# Nanobody recognition of the ribonuclease VapC

The target was the bacterial ribonuclease VapC, and the binder was a nanobody. Residues are numbered sequentially along each chain.

Target sequence: MIVLDTNVVSEFMQPDPDGRVHAWLDELRTQEVWTAAPVVAELSLGIALLPVGAKRRLLTENFARVLDGFRERILPFATPDAIEYGRIVAGRRAAGRPISIGDAQIAAIAVRADAVIATRNVRDFEGTGARVVNPWLPEEER

Starting nanobody sequence: QVQLQESGGGLVQPGGSLRLSCAASGTIQGVSRIGWYRQAPGKERELVASILLGFNTKYAESVEGRFTISRDNVKNTLYLQMNSLKPEDTAMYYCRDSLSDSWGQGTQVTVSS

The two are predicted to dock like this:
């Protein structure tokens, strides 16, 4: 199971996405590809903050297609994940490396699902217990 | 698990048009890139066109502006509209779903006068 972080999902919304992310996705075999509710929330907020105009309209349409593409493959942030979230945030604070609310929620979901997080920002998930891959790196460095 | 079946190939004269169809059985993940590949005799299989999420398209340079890929989610069918066909477009055309690594059996397109 793979859970896509916001920066990976946003590549699907771009008209001219980074070819490395798509090449990585094309190399996956027999994998279930998911995202999570906190990712959807972040993308929804990012679109809602855009000025009214063509860019906002395009991204709104593409966001709807992305959500339809995942269908039921959007992991919720439920009570068991919220308990794991507390442990993750406390651990990062004790290490002097605070984590954002959104990233901690994604990490909690992924740890509980025994999933790999696909993200550009591997360091954001260090010490969370989540397994992580960076689709932008060559296969040998991922 | 996913089975793909191509249709719509045939013999056509230069400048003509064809529409290929790829019917899928089973669930294709919406985040899977699905596309058309072709293989001419003595050549390697090459990407012709692909689509992701019904809107993110890629085309080979040799077909851009002449071919259009589309997907009908209701019919669970992928299409390739091929216009202004050239003899160089002669090949076996295959449909592929990336995440399942599933291929169809192919449909022959022959462009000849």
């Amino acid at each position: 199971m793979i859970v896509l972080d916001t920066n990976v999902v946003s590549e699907f919304m771009q008209p001219d996405p980074d070819g490395r992310v798509h090449a990585w996705l094309d190399e996956l075999r027999t994998q279930e590809v998911w995202t999570a509710a906190p990712v959807v929330a972040e993308l929804s907020l990012g679109i809602a903050l855009l000025p009214v105009g063509a860019k906002r309209r395009l991204l709104t349409e593409n966001f709807a297609r992305v959500l339809d593409g995942f269908r039921e493959r959007i992991l919720p942030f439920a009570t068991p994940d919220a308990i794991e979230y507390g442990r993750i945030v406390a651990g990062r604070r004790a290490a002097g490396r605070p984590i954002s609310i959104g990233d901690a929620q994604i990490a909690a979901i992924a740890v509980r699902a025994d999933a790999v997080i696909a993200t550009r920002n591997v360091r954001d998930f260090e010490g969370t217990g989540a397994r992580v891959v960076n689709p932008w790196l060559p296969e040998e460095e991922r | 698990q996913v089975q793909l079946q191509e249709s719509g190939g045939g013999l056509v004269q230069p400048g003509g048009s064809l529409r290929l169809s790829c019917a899928a059985s089973g669930t294709i993940q919406g985040v899977s890139r699905i596309g058309w590949y072709r293989q001419a005799p003595g050549k390697e299989r090459e990407l012709v066109a692909s689509i992701l999420l019904g809107f993110n398209t890629k085309y080979a340079e040799s077909v851009e502006g002449r071919f259009t890929i589309s997907r009908d989610n209701v019919k669970n069918t992928l299409y390739l509209q091929m216009n202004s066909l050239k003899p160089e477009d002669t090949a076996m055309y295959y449909c592929r779903d990336s995440l399942s690594d599933s291929w169809g059996q192919g449909t022959q397109v022959t462009v000849s006068s």

Every structure described here was modelled, and every verdict on binding came from a computed score of the predicted interface, not from an experiment.

## CDR3 opposite R29

The first step was the mutation D101P, in CDR3 of the nanobody. It was strongly disfavored by the calculation, and the starting design remained the parent. In that parent, the acidic side chain of D101 lay against the target's R29, a residue of opposite charge. With P101 the model gave no dependable placement of the nanobody, so the new contacts could not be read. The likeliest reason is the loss of the negative charge facing R29, since proline's side chain is uncharged.

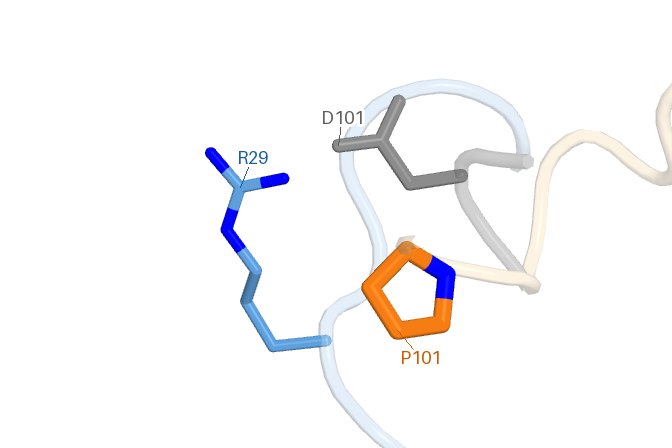
D101P in CDR3, with the old side chain in gray, the new one in orange and the target's R29 in blue. Throughout, dashed lines are the polar contacts of just the one model drawn; a bond that most other predictions lack is treated as absent in the text.

## CDR2 between F12 and the N62–F70 helix

Step two was F55Y, in CDR2. By the model, the variant was about as likely to bind as the parent, so F55 was kept. The phenylalanine had rested on the target's N62 and R65. Tyrosine stayed against both and added a side-chain hydrogen bond to the backbone of F12. That the extra bond brought no predicted gain may reflect the cost of taking a hydroxyl group out of water.

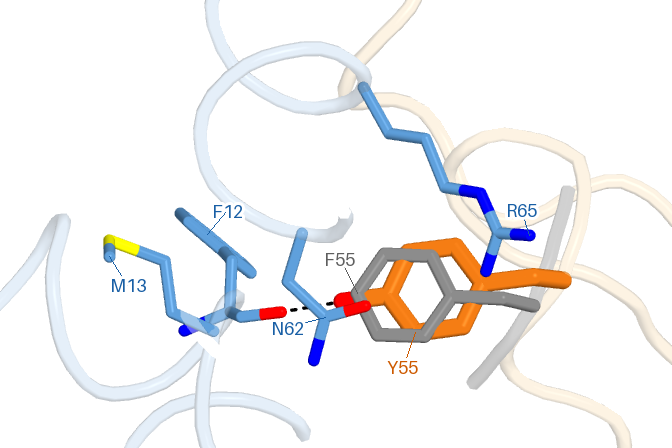
F55Y in CDR2, shown with F12, M13, N62 and R65 of the target.

The third step, L53F, changed another CDR2 residue. This mutation was expected to enhance affinity, and it was carried forward into a new parent. L53 had touched the target's F12 and V66. F53 held those two contacts and extended to G69 and F70, farther along the same helix. A larger, aromatic side chain probably covered more of this nonpolar surface.

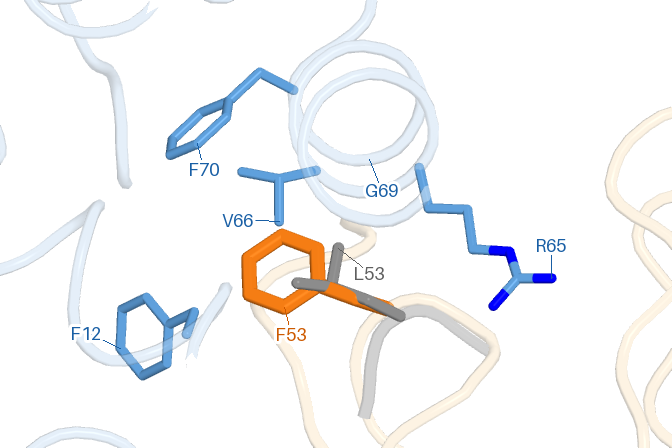
L53F in CDR2, shown with F12, R65, V66, G69 and F70 of the target.

Step four returned to the same position with F53V. The model considered the variant far less likely to bind than the parent, and F53 stayed. The parent's phenylalanine touched F12, V66, G69 and F70, whereas the valine variant could not be placed with confidence. Valine is smaller than either phenylalanine or the original leucine, and it presumably left too little side chain to fill the space.

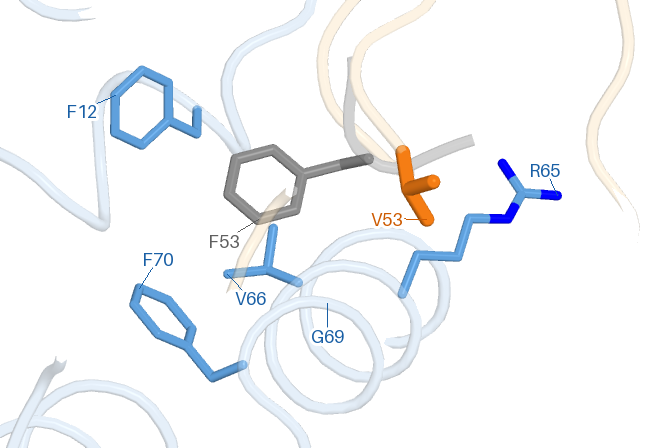
F53V in CDR2, laid onto the parent's pose, with F12, R65, V66, G69 and F70 of the target.

## The H22–D26 helix, seen from all three loops

The fifth step was R33I, in CDR1. It was favored by the calculation and became part of the parent. R33 had made a hydrogen bond to the target's H22 and a salt bridge with D26. I33 gave up both but lay against H22, L25 and D26. Elsewhere, the nanobody's R96 now formed a salt bridge with D26, F55 reached M13 and N56 reached P17, while F53 lost F70 and N73 lost a hydrogen bond to D68. A nonpolar side chain beside L25 seems to have suited the site, although the shifts elsewhere may have contributed.

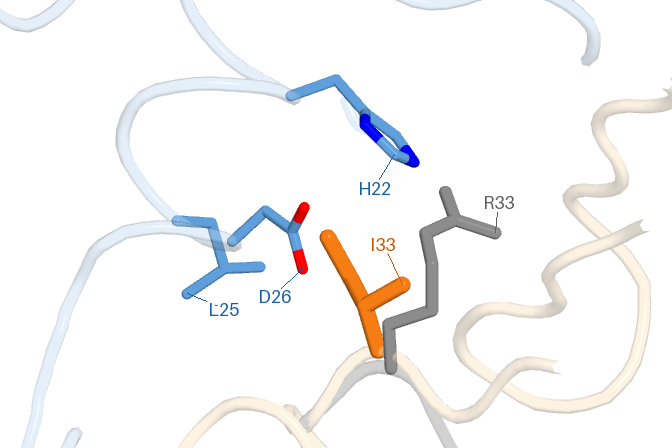
R33I in CDR1, shown with H22, L25 and D26 of the target.

Step six was F55D, back in CDR2. A large reduction in affinity was expected, and the mutation was dropped. In the parent, F55 was in contact with M13, N62, R65 and V66 of the target. No trustworthy pose emerged for D55. Aspartate could in principle attract R65, but it is small and charged, and probably could not replace the broad nonpolar surface of the ring.

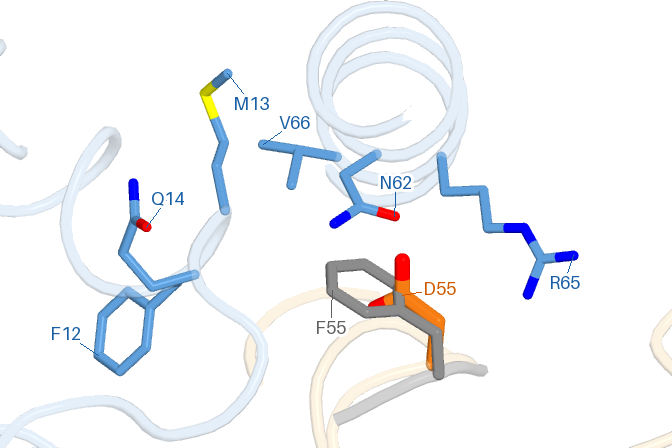
F55D in CDR2, laid onto the parent's pose, with F12, M13, Q14, N62, R65 and V66 of the target.

The seventh step, L52Y, also fell in CDR2. By the model, the variant was less likely to bind, and L52 was retained. Leucine had sat against the target's F12 and L25. Tyrosine kept F12 but exchanged L25 for H22, while F53 regained its contact with F70. The polar, bulkier tyrosine was perhaps a poorer match than leucine for the nonpolar L25.

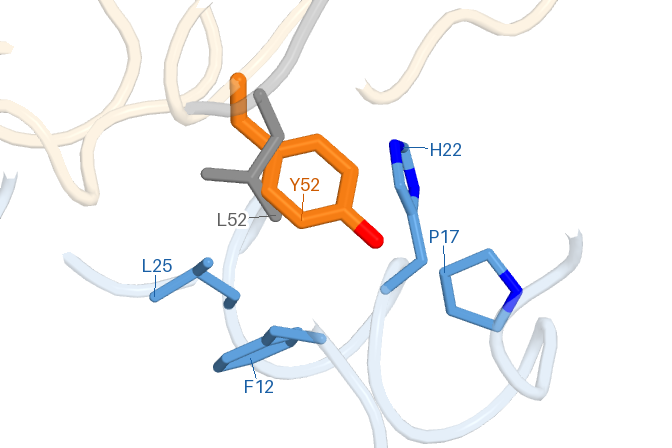
L52Y in CDR2, shown with F12, P17, H22 and L25 of the target.

Step eight, I33E, tested an acidic residue in CDR1. The calculation disfavored it heavily, leaving I33 in the parent. The isoleucine had touched H22, L25 and D26; the glutamate variant had no reliable predicted pose. Repulsion between E33 and the target's D26, both normally negative, offers a simple explanation.

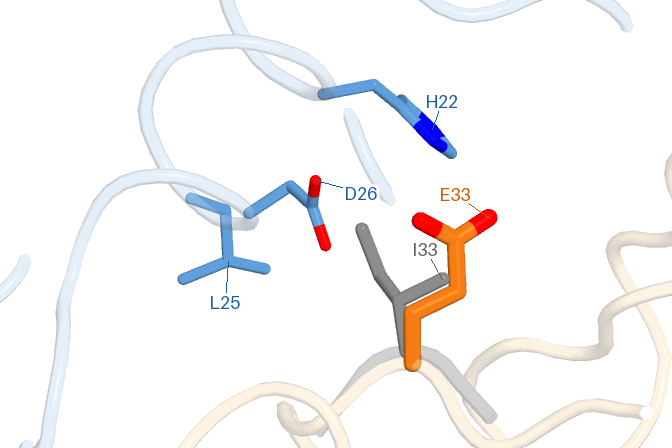
I33E in CDR1, shown with H22, L25 and D26 of the target.

In step nine the mutation was R96Y, in CDR3. It was expected to reduce affinity and was not adopted. R96 stood between two charged target residues, forming a salt bridge with D26 while lying close to the like-charged R29. Y96 removed that repulsion and made a hydrogen bond to R29, and N73 regained its hydrogen bond to D68, but the salt bridge was gone. Losing the attraction to D26 may have outweighed these gains.

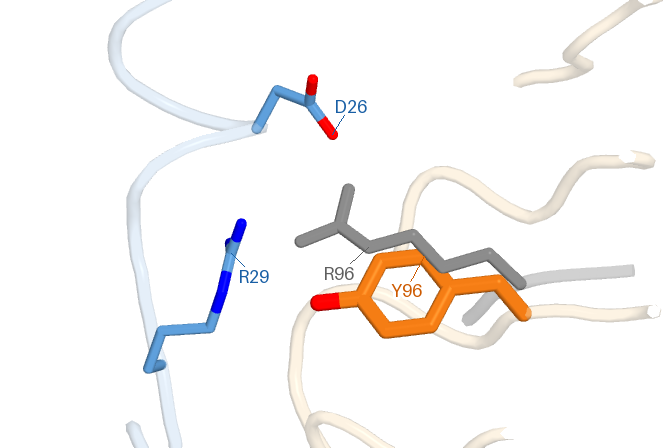
R96Y in CDR3, shown with D26 and R29 of the target.

## The CDR2 contacts from M13 to F70

Step ten was F55V. The model rated this variant less likely to bind than the parent, so the phenylalanine remained. F55 had touched M13, N62, R65 and V66. V55 still met N62 and R65 but no longer reached M13 or V66. Valine is nonpolar too, which suggests that the loss came from its smaller size.

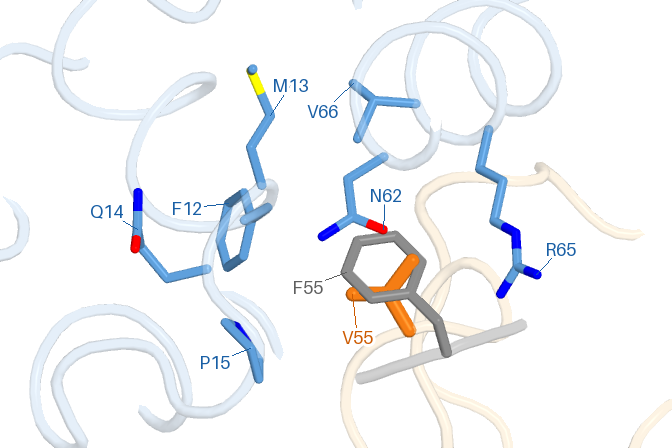
F55V in CDR2, shown with F12, M13, Q14, P15, N62, R65 and V66 of the target.

Step eleven was F53W, which enlarged the neighboring aromatic side chain. It was disfavored by the calculation, and F53 was kept. The parent's ring contacted F12, V66 and G69. W53 kept the first two, lost G69, and gained L4, V9 and F70. This longer list of nonpolar neighbors does not explain the poorer prediction; tryptophan may simply have been too bulky to fit without strain.

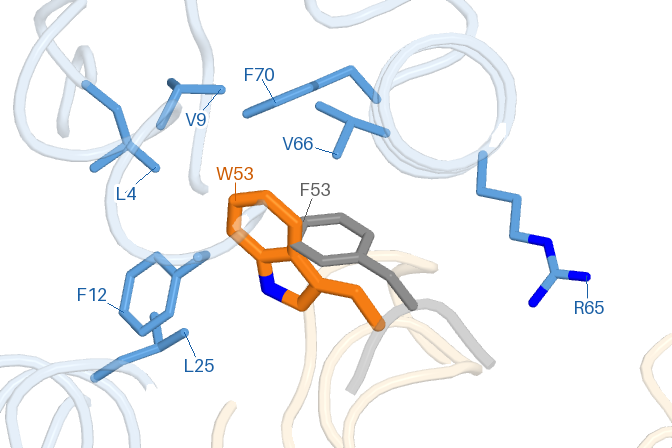
F53W in CDR2, shown with L4, V9, F12, L25, R65, V66 and F70 of the target.

The twelfth step was N56H, also in CDR2. The variant was more likely to bind, by the model, and H56 entered the parent. N56 had made a side-chain hydrogen bond to the backbone of the target's Q14 and rested on P17. H56 stayed against P17, but its hydrogen bond went to the backbone of F12 instead. Nearby, K58 gained a hydrogen bond to H22, while F55 lost M13. Histidine can form hydrogen bonds as asparagine does, and its larger ring may have covered P17 better.

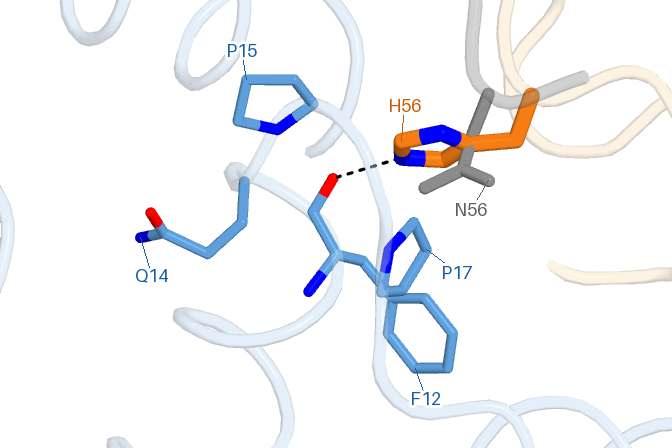
N56H in CDR2, shown with F12, Q14, P15 and P17 of the target.

## The rim, from R73 to D26

Step thirteen was Q29N, in CDR1. No real change in affinity was expected, and Q29 was retained. The glutamine side chain had hydrogen bonds to the backbone of Q31 and V33 and lay against R73. N29 kept the bond to the Q31 backbone, lost the one to V33, and formed hydrogen bonds to the side chains of Q31 and R73. L99 also gained contact with T30. One set of polar contacts apparently stood in for another.

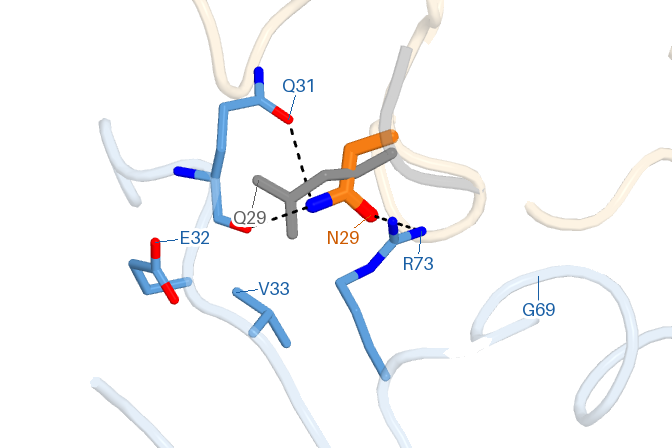
Q29N in CDR1, shown with Q31, E32, V33, G69 and R73 of the target.

Step fourteen, F55E, placed a longer acid in CDR2. It was judged far less likely to bind by the model, and the parent was unchanged. F55 had been resting on N62, R65 and V66, but the calculation could not settle on a pose for E55. As with the shorter aspartate, a possible attraction to R65 evidently did not make up for the lost aromatic ring.

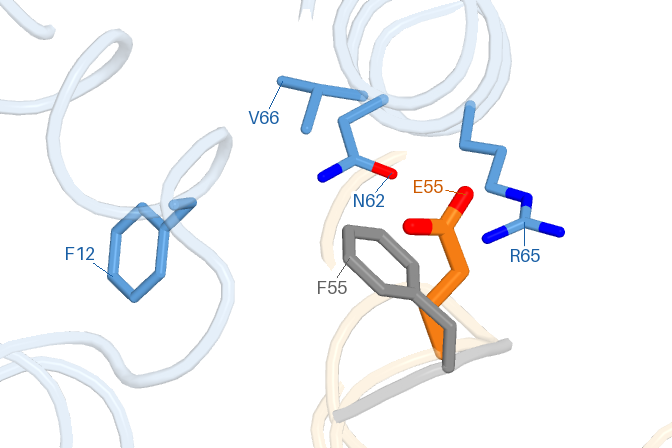
F55E in CDR2, laid onto the parent's pose, with F12, N62, R65 and V66 of the target.

Step fifteen was Q29R, again in CDR1. The calculation neither favored nor disfavored it, and Q29 stayed. R29 of the nanobody preserved both hydrogen bonds to the backbone of Q31 and V33, but it brought a positive charge close to the target's R73. Around it, F53 gained F70, while G30 lost its backbone hydrogen bond with G69, V31 lost V33 and L99 lost L28. The retained hydrogen bonds may have offset the repulsion.

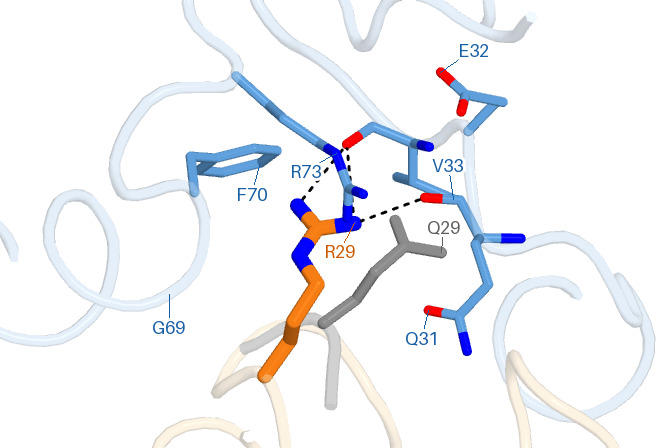
Q29R in CDR1, shown with Q31, E32, V33, G69, F70 and R73 of the target.

Step sixteen was S98F, in CDR3. A severe loss of affinity was expected, and the mutation was rejected. S98 had only slight contact with D26, L28 and R29 of the target, whereas F98 lay against D26. A bulky ring was probably hard to accommodate where a small serine had sat, though the contacts alone do not account for so large a drop.

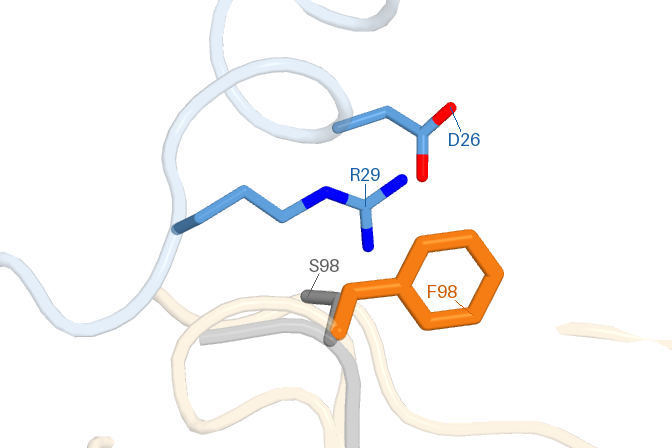
S98F in CDR3, shown with D26 and R29 of the target.

The best design was therefore the parent left by step twelve, carrying R33I, L53F and N56H. By the model, it was far more likely to bind than the starting design.

Final nanobody sequence: QVQLQESGGGLVQPGGSLRLSCAASGTIQGVSIIGWYRQAPGKERELVASILFGFHTKYAESVEGRFTISRDNVKNTLYLQMNSLKPEDTAMYYCRDSLSDSWGQGTQVTVSS

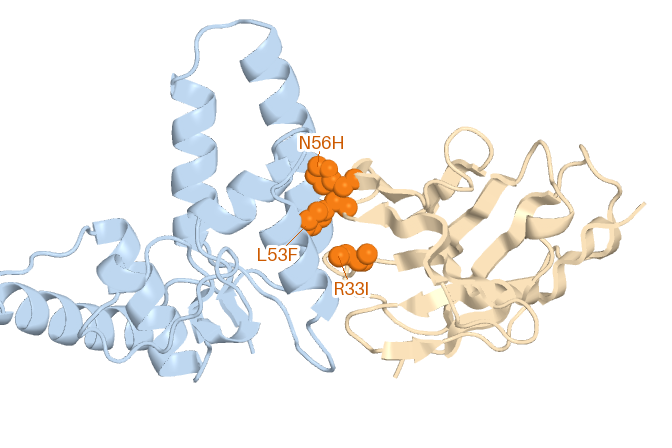
The whole final complex, with the target in pale blue, the nanobody in pale orange, and the side chains at R33I, L53F and N56H as orange spheres.

## What this target wants from a binder

The predictions favor a nonpolar core built from CDR1 and CDR2. Position 53 needs a side chain that fills the space beside F12, V66 and G69: phenylalanine did better than leucine, while tryptophan did worse and valine much worse. Position 55 calls for an aromatic ring against N62 and R65. Tyrosine matched phenylalanine there, valine was poorer, and both acids were strongly disfavored. Position 52 favored leucine over tyrosine beside F12 and L25.

At position 33, isoleucine was preferred to arginine near H22, L25 and D26, and an acid is best avoided so close to D26. Histidine was preferred to asparagine at position 56, beside P17, although neighboring contacts shifted as well.

Around this core, charge and size matter. D101 suits R29, and its replacement by proline was strongly disfavored. Arginine was better than tyrosine at position 96, but the reason is uncertain: its salt bridge with D26 is absent from the final model, where it still lies near R29. Position 98 favored small serine over phenylalanine. Position 29 was tolerant, with glutamine, asparagine and arginine predicted to perform alike near Q31 and R73.